# Substitutions in a nanobody designed against a bacterial GIY-YIG nuclease family protein

The target, a bacterial GIY-YIG nuclease family protein: MKITWKRCFTYKDACDYTGVIYLHEWDEKPFYWGKAHNSFFGGHQRKHNTNKMSGRYNSGYSHWIEGCLRHGASLYIGELDTEALNSINEVENYLMSTYASEMNKKKSIFKELNLLHEGEIPKSIIRYIN

The starting nanobody, numbered sequentially rather than by an antibody scheme: QVQLVETGGGSVQAGDSLTLSCAASERIPNVLVLGWYRQVPGKEREPVAALFVKREITNYADSVEGRFTISRDNAKNTMYLRMSSLKPEDTAVYYCAALVLDSSNRFALYWGQGTQVTVSS

Folding the sequences together gives this model.
Amino acid sequence: MKITWKRCFTYKDACDYTGVIYLHEWDEKPFYWGKAHNSFFGGHQRKHNTNKMSGRYNSGYSHWIEGCLRHGASLYIGELDTEALNSINEVENYLMSTYASEMNKKKSIFKELNLLHEGEIPKSIIRYIN
Amino acid sequence: QVQLVETGGGSVQAGDSLTLSCAASERIPNVLVLGWYRQVPGKEREPVAALFVKREITNYADSVEGRFTISRDNAKNTMYLRMSSLKPEDTAVYYCAALVLDSSNRFALYWGQGTQVTVSS
């Protein structure tokens, strides 16, 4: 399984990705882990709206992301290879349990994975990979 | 199940002050952001003010910075928008919103129904 990281400096750098893991990082520590299966960051709000790209939902999400970035947070997206993408829920659970974050609830049960990290690896996890 | 209800809207003159309230029907766990948005008919909602709860950071739209203040009272499950030096351009429907992280590590966004603010010259 492989994940390829990119650092994002704006909401717009990240908002159109699908099949990715997200990491919000603050003070070089994990703040929030998430995933996106479609074009909407945070994904779950789409279930309350039959229109794919509601401006109202995008505005709320973009406002949160831009506010975080403006106040010293970092945002990373991780693109997944085919194997990792097919197991994206397990990949997310593995990452959030291995690299504890401020906001995520830690999972007590997760599957250990052999995940290869490439690209712009987040500062908060790079020391534990090498 | 969580409902947000805005109050405190109304008609005022330019230069006046007004305070909006947003009450939650119950305590909202795991709040990331509390915010105020506004909408003029025919336009998309735009952000006005946000409170990043964990970091206690406030962020404002450039058009309202220095004039508006977001705050909250956790004991009352209520947040506020104090608006001073109001301008006719501040005329809009104002919505409160809460971005939360649910028990499944998923985002949920709650909106209020809105309150009208009208500022006359």
């Amino acid at each position: 399984m492989k994940i390829t990281w990119k650092r994002c400096f704006t909401y717009k750098d990240a908002c159109d990705y699908t099949g990715v893991i997200y990491l919000h990082e603050w003070d070089e520590k994990p703040f929030y882990w998430g995933k996106a299966h479609n074009s909407f960051f945070g994904g779950h709000q789409r279930k309350h709206n039959t229109n794919k790209m509601s401006g109202r939902y995008n505005s709320g999400y973009s406002h949160w992301i831009e506010g975080c970035l403006r106040h010293g947070a970092s945002l990373y997206i991780g693109e997944l290879d085919t194997e990792a993408l097919n197991s994206i829920n397990e990949v997310e659970n593995y990452l959030m349990s291995t690299y504890a974050s401020e906001m995520n609830k830690k999972k007590s049960i997760f599957k250990e994975l052999n995940l290869l990290h490439e690209g712009e690896i987040p500062k908060s996890i790079i020391r534990y990979i090498n | 199940q969580v409902q947000l209800v805005e109050t405190g809207g109304g008609s005022v003159q330019a230069g006046d002050s007004l305070t909006l309230s947003c009450a939650a029907s119950e305590r909202i766990p795991n709040v990331l952001v509390l915010g105020w948005y506004r909408q003029v008919p025919g336009k998309e909602r735009e952000p006005v003010a946000a409170l990043f709860v964990k970091r206690e950071i406030t962020n404002y739209a450039d058009s309202v910075e220095g004039r508006f203040t977001i705050s909250r009272d956790n004991a009352k499950n209520t947040m506020y928008l104090r608006m001073s030096s109001l301008k006719p351009e501040d005329t809009a429907v104002y919505y409160c919103a809460a971005l939360v992280l649910d028990s499944s590590n998923r985002f949920a966004l709650y909106w209020g129904q809105g309150t009208q603010v009208t500022v006359s010259s």

All structures and binding effects described here were computed, not measured.

1. The first mutant had arginine in place of Lys54, a residue in the nanobody's CDR2 that rested against the target's Met103. The result was a predicted gain, and this mutant became the current lead. Arg54 kept the methionine contact, reached target Phe31 and formed a salt bridge with target Glu102. Its longer reach and broad charged tip probably let it serve the acid and the nonpolar surface together. Elsewhere, binder Arg106 ended up near target Lys35, a like charge.

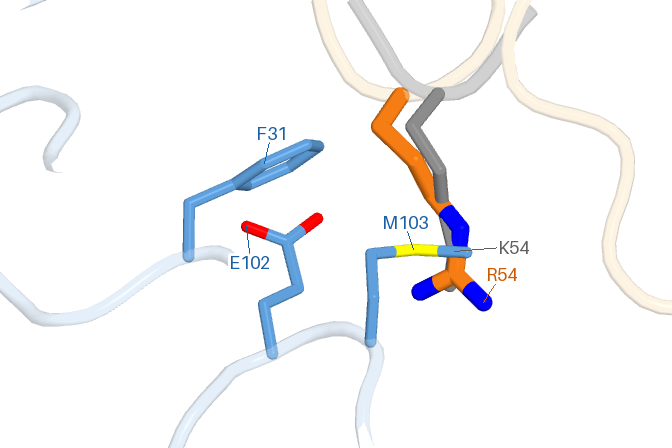
Arginine in place of binder Lys54, beside target Phe31, Glu102 and Met103, with the old side chain gray, the new one orange and target residues blue. Throughout, dashed lines are the polar contacts of just the one model drawn; a bond that most other predictions lack is treated as absent in the text.

2. Next came tyrosine in place of Phe107 in CDR3, where the phenylalanine lay against target Tyr32 and Tyr61. By the model, this mutant was far less likely to bind than the current lead. It could not be placed reliably on the target, so its contacts were unknown. Tyrosine adds only a hydroxyl, and one possibility is that this aromatic patch had no room or partner for a polar tip.

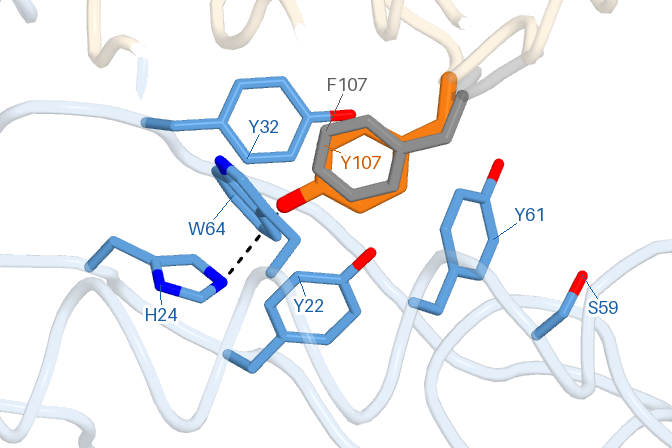
Tyrosine in place of binder Phe107, with target residues including Tyr32, Tyr61 and Trp64.

3. Another mutant put leucine in place of Phe107, beside the same target tyrosines. Predicted binding was about unchanged, and phenylalanine stayed. Leu107 touched target Tyr32 and Trp64, giving up Tyr61. Taken with the tyrosine result, this suggested that the position needed a nonpolar side chain, though not necessarily a ring.

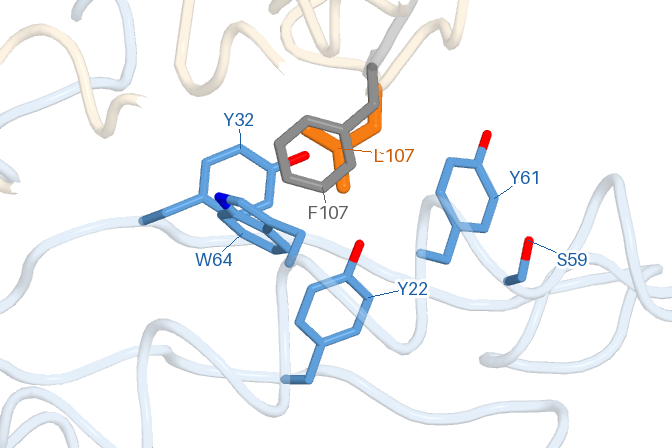
Leucine in place of binder Phe107, with target residues including Tyr32, Tyr61 and Trp64.

4. Back in CDR2, isoleucine went in place of Asn59, which hydrogen-bonded to target Arg70 and leaned on target His71. The substitution was expected to hurt and was dropped. Ile59 met target Gly67 and His71, but its side chain could not form a hydrogen bond. A polar group probably suited the neighborhood of the charged Arg70 better than extra hydrocarbon did.

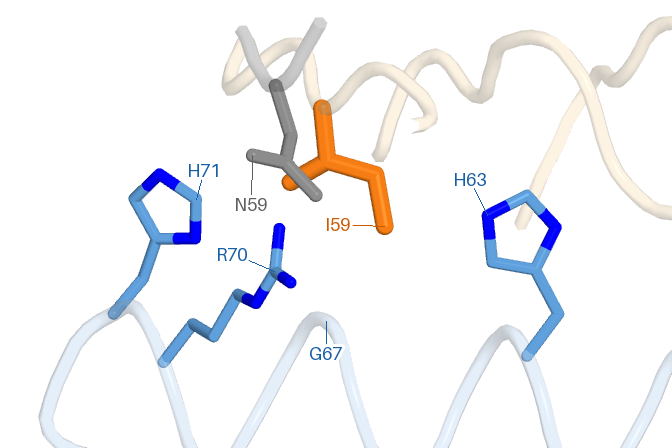
Isoleucine in place of binder Asn59, with target His63, Gly67, Arg70 and His71.

5. One position earlier, aspartate was tried in place of Thr58, which only grazed target His71. The model saw little difference, and the current lead stood. Asp58 was just as marginal, although binder Phe52 picked up a contact with that histidine. The new charge probably lay too far from the target to matter.

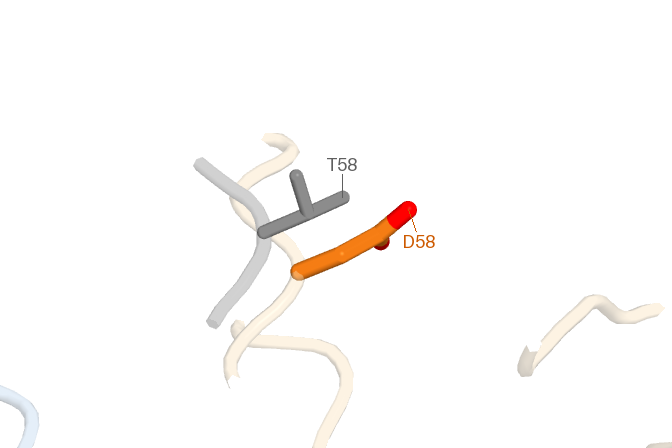
Aspartate in place of binder Thr58, with no target residue near enough to be drawn.

6. The next mutant carried histidine in place of Phe52, a CDR2 residue whose ring covered Trp64, Gly67 and Cys68 on a target helix. This brought a predicted loss, so it was not kept. No dependable arrangement of the complex emerged, leaving the reason uncertain. Glycine exposes a flat stretch of helix surface, and the smaller, more polar histidine ring may have covered it less well.

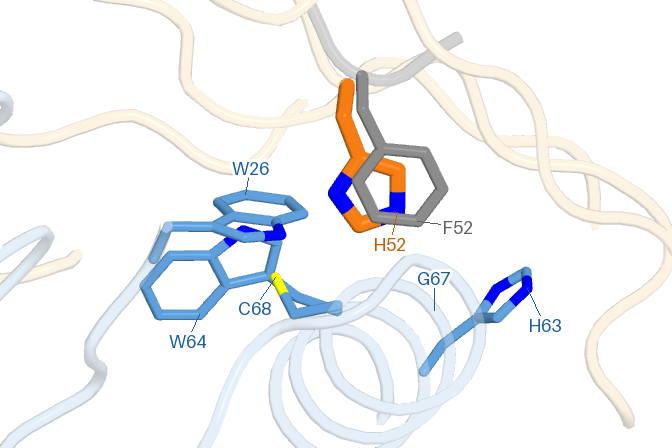
Histidine in place of binder Phe52, with target residues including Trp64, Gly67 and Cys68.

7. In CDR1, isoleucine went in place of Val33, which touched target Trp64. This mutant was about as likely to bind as the current lead, by the model, and valine was retained. Ile33 touched the same tryptophan, so the extra carbon apparently fitted without adding anything. Binder Arg106 no longer sat close to target Lys35, with no evident benefit.

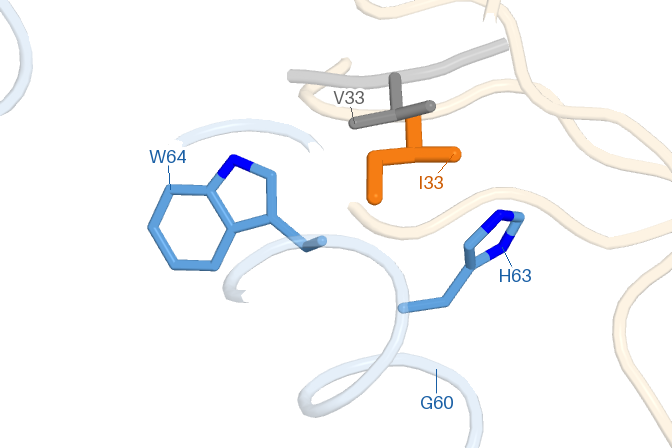
Isoleucine in place of binder Val33, with target Gly60, His63 and Trp64.

8. Tyrosine was then put in place of Phe52, over target Trp64, Gly67 and Cys68. The prediction was essentially neutral, and the current lead remained. Tyr52 covered the same helix residues, which suggested that the six-membered ring was what counted. An added hydroxyl, so costly in the prediction at binder position 107, was tolerated here.

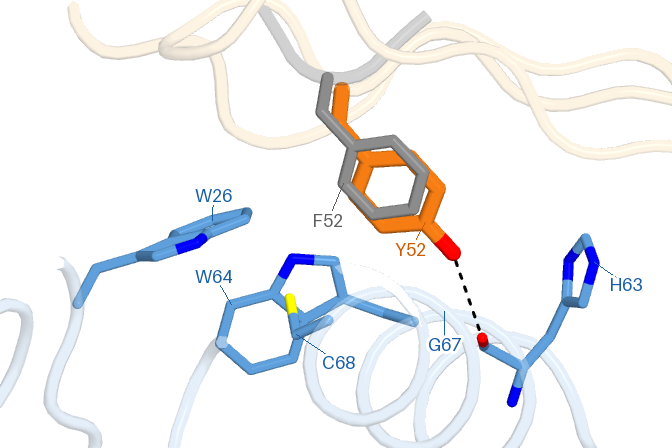
Tyrosine in place of binder Phe52, with target residues including Trp64, Gly67 and Cys68.

9. The next substitution was phenylalanine in place of Arg55. This CDR2 arginine lay along target Trp26 and Phe31 and formed salt bridges with target Asp27 and Glu102. The model rated the mutant less likely to bind, and it was set aside. Phe55 kept the aromatic neighbors but lost the salt bridges, while binder Arg54 came off target Met103. Nonpolar contact alone apparently could not replace a positive charge beside these acids.

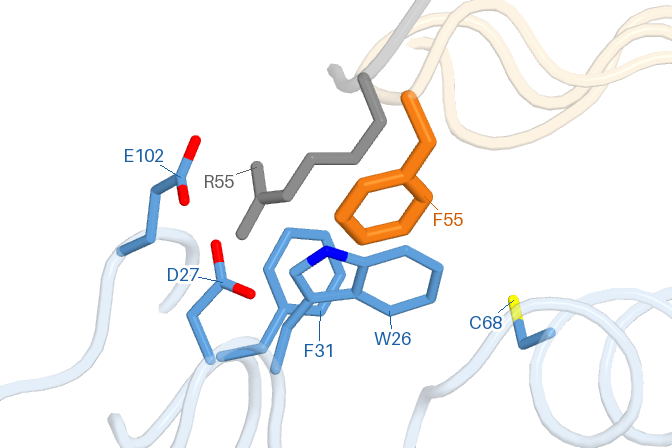
Phenylalanine in place of binder Arg55, with target residues including Trp26, Asp27, Phe31 and Glu102.

10. Glycine was also tried in place of Arg55, facing the same target rings and acids. It gave a predicted loss, and arginine stayed. The model settled on no trustworthy structure for this complex. With no side chain, glycine could supply neither charge nor bulk, so the result was consistent with a need for the salt bridges. It may also have loosened the loop.

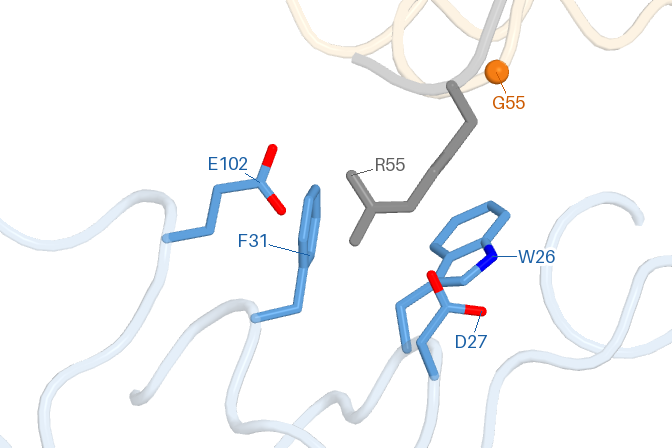
Glycine in place of binder Arg55, with target Trp26, Asp27, Phe31 and Glu102.

11. In CDR1, glutamine went in place of Asn30, which made only glancing contact with target Met103. It was expected neither to help nor to hurt, and was not carried forward. The nanobody shifted on the target, yet Gln30 still only brushed the methionine. The longer amide seemed to find nothing useful at this edge.

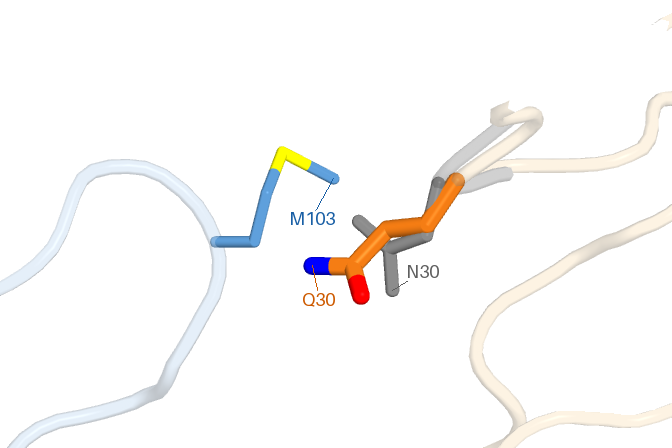
Glutamine in place of binder Asn30, with target Met103.

12. Then came isoleucine in place of Leu101, a CDR3 residue nestled against target Tyr32 and Met103. By the model, this mutant was more likely to bind, and it became the current lead, with Arg54 still aboard. Ile101 touched the same residues, so its own contacts did not explain the gain. Around it, binder Asn30 gained a hydrogen bond to the backbone of target Met103, and binder Asn105 settled against target Met96 and Lys105. Branching closer to the backbone may have adjusted how the loop sat.

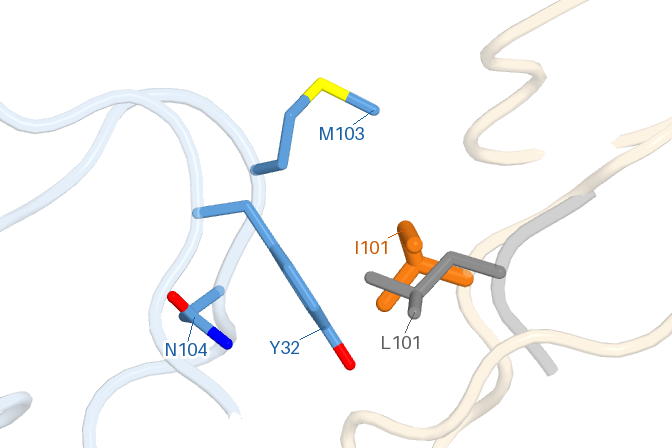
Isoleucine in place of binder Leu101, with target Tyr32, Met103 and Asn104.

13. On that background, valine went in place of Thr58, the CDR2 residue that skimmed target His71. Predicted binding hardly moved, and threonine was kept. Val58 remained peripheral, as aspartate had, which probably explained the indifference. The hydrogen bond from binder Asn30 disappeared, as did the contact of binder Asn105 with target Met96, casting doubt on either as the source of the preceding gain.

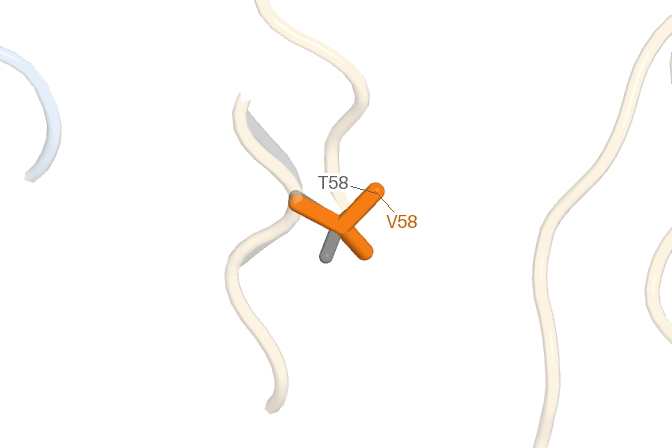
Valine in place of binder Thr58, with no target residue near enough to be drawn.

14. The next mutant had serine in place of Leu109, a CDR3 residue that leaned on Tyr57 in a target loop. The substitution was expected to help, and it joined Arg54 and Ile101 in the current lead. Ser109 hydrogen-bonded to target Asn58. Meanwhile, binder Leu99 exchanged target Trp64 for Gly60, and binder Phe107 lost touch with target Tyr32. A small polar group probably suited this loop better, although the neighboring rearrangement may have contributed.

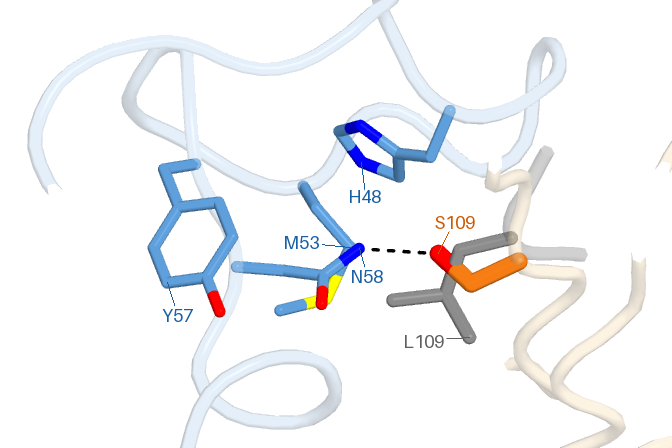
Serine in place of binder Leu109, with target His48, Met53, Tyr57 and Asn58.

15. Isoleucine was tried in place of Phe52, the CDR2 ring over target Trp64, Gly67 and Cys68. A predicted loss followed, leaving the current lead as it was. Ile52 kept target Gly67 and Cys68 and reached Trp26, but both it and binder Phe107 lost contact with target Trp64. Together with the histidine and tyrosine results, this pointed to a need for a broad, largely nonpolar ring.

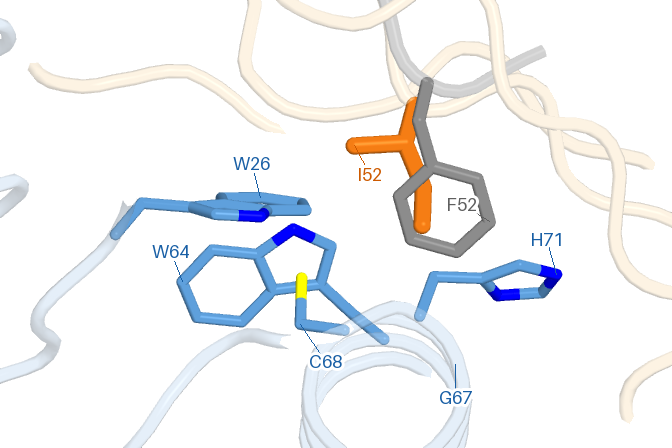
Isoleucine in place of binder Phe52, with target residues including Trp26, Trp64, Gly67 and Cys68.

16. In CDR1, isoleucine went in place of Val31, which scarcely reached target Met103. The model found no appreciable change, and valine stayed. Ile31 made the same faint contact, so a little more bulk probably could not bring this position into the interface.

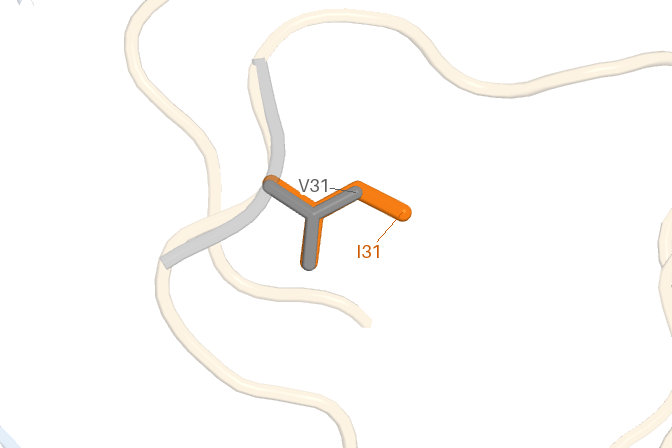
Isoleucine in place of binder Val31, with no target residue near enough to be drawn.

17. Arginine was put in place of Ser109, the CDR3 residue hydrogen-bonded to target Asn58. Binding became less likely, by the model, and serine was retained. Arg109 lost that bond and lay against target Ser59. Binder Asn59 regained its hydrogen bond to target Arg70 and binder Phe107 returned to target Tyr32, while binder Leu99 left target Gly60. Like leucine, arginine may have been too large for the close polar fit that serine made.

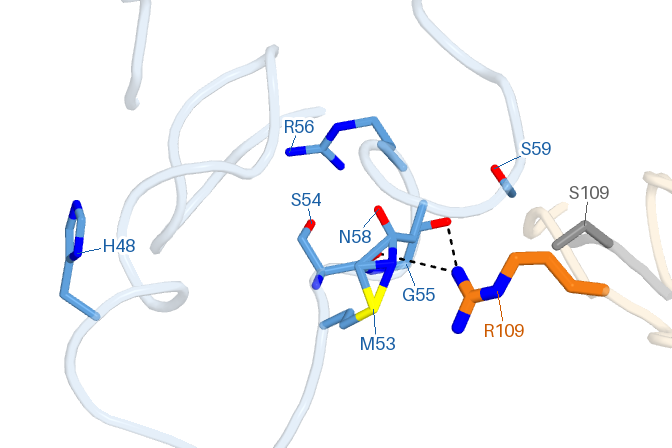
Arginine in place of binder Ser109, with target residues including Arg56, Asn58 and Ser59.

The best design overall combined arginine in place of Lys54, isoleucine in place of Leu101 and serine in place of Leu109. It showed a large predicted gain over the starting nanobody, and its interface was modelled with confidence.

Its sequence: QVQLVETGGGSVQAGDSLTLSCAASERIPNVLVLGWYRQVPGKEREPVAALFVRREITNYADSVEGRFTISRDNAKNTMYLRMSSLKPEDTAVYYCAALVIDSSNRFASYWGQGTQVTVSS

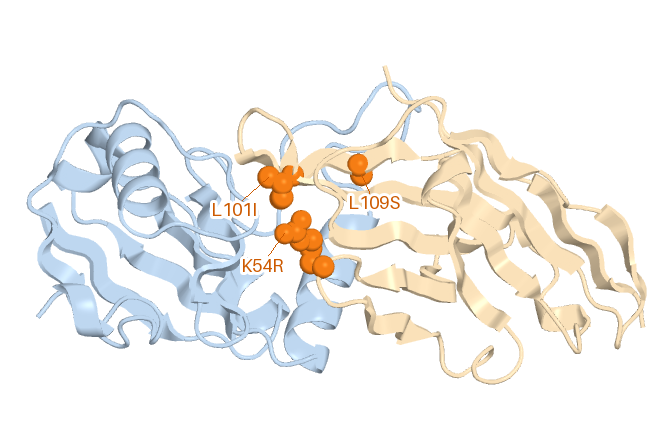
The whole final complex, with the target pale blue, the nanobody pale orange and the side chains that differ from the start as orange spheres.

In CDR2, the predictions favored arginine at binder positions 54 and 55, where it could pair with target Glu102, and from position 55 with Asp27 too, while lying against nearby aromatic rings. Binder position 52 called for phenylalanine or tyrosine over the target helix at Trp64, Gly67 and Cys68. Asparagine was preferred to isoleucine at binder position 59, although its hydrogen bond did not persist in the final model.

In CDR3, the predictions favored isoleucine at 101 against target Tyr32 and Met103, a nonpolar phenylalanine or leucine at 107 among the target's aromatic residues, and a small hydrogen-bonding serine at 109 beside target Asn58. Binder Leu32, Tyr37, Pro47 and Asn105, among others, also lined the interface but were never varied. The substitutions tried at binder positions 30, 31, 33 and 58 made little difference. The choices to avoid in the binder, by the model, were removing the charge at 55, histidine or isoleucine at 52, isoleucine at 59, a bulky residue at 109 and, above all, tyrosine at 107.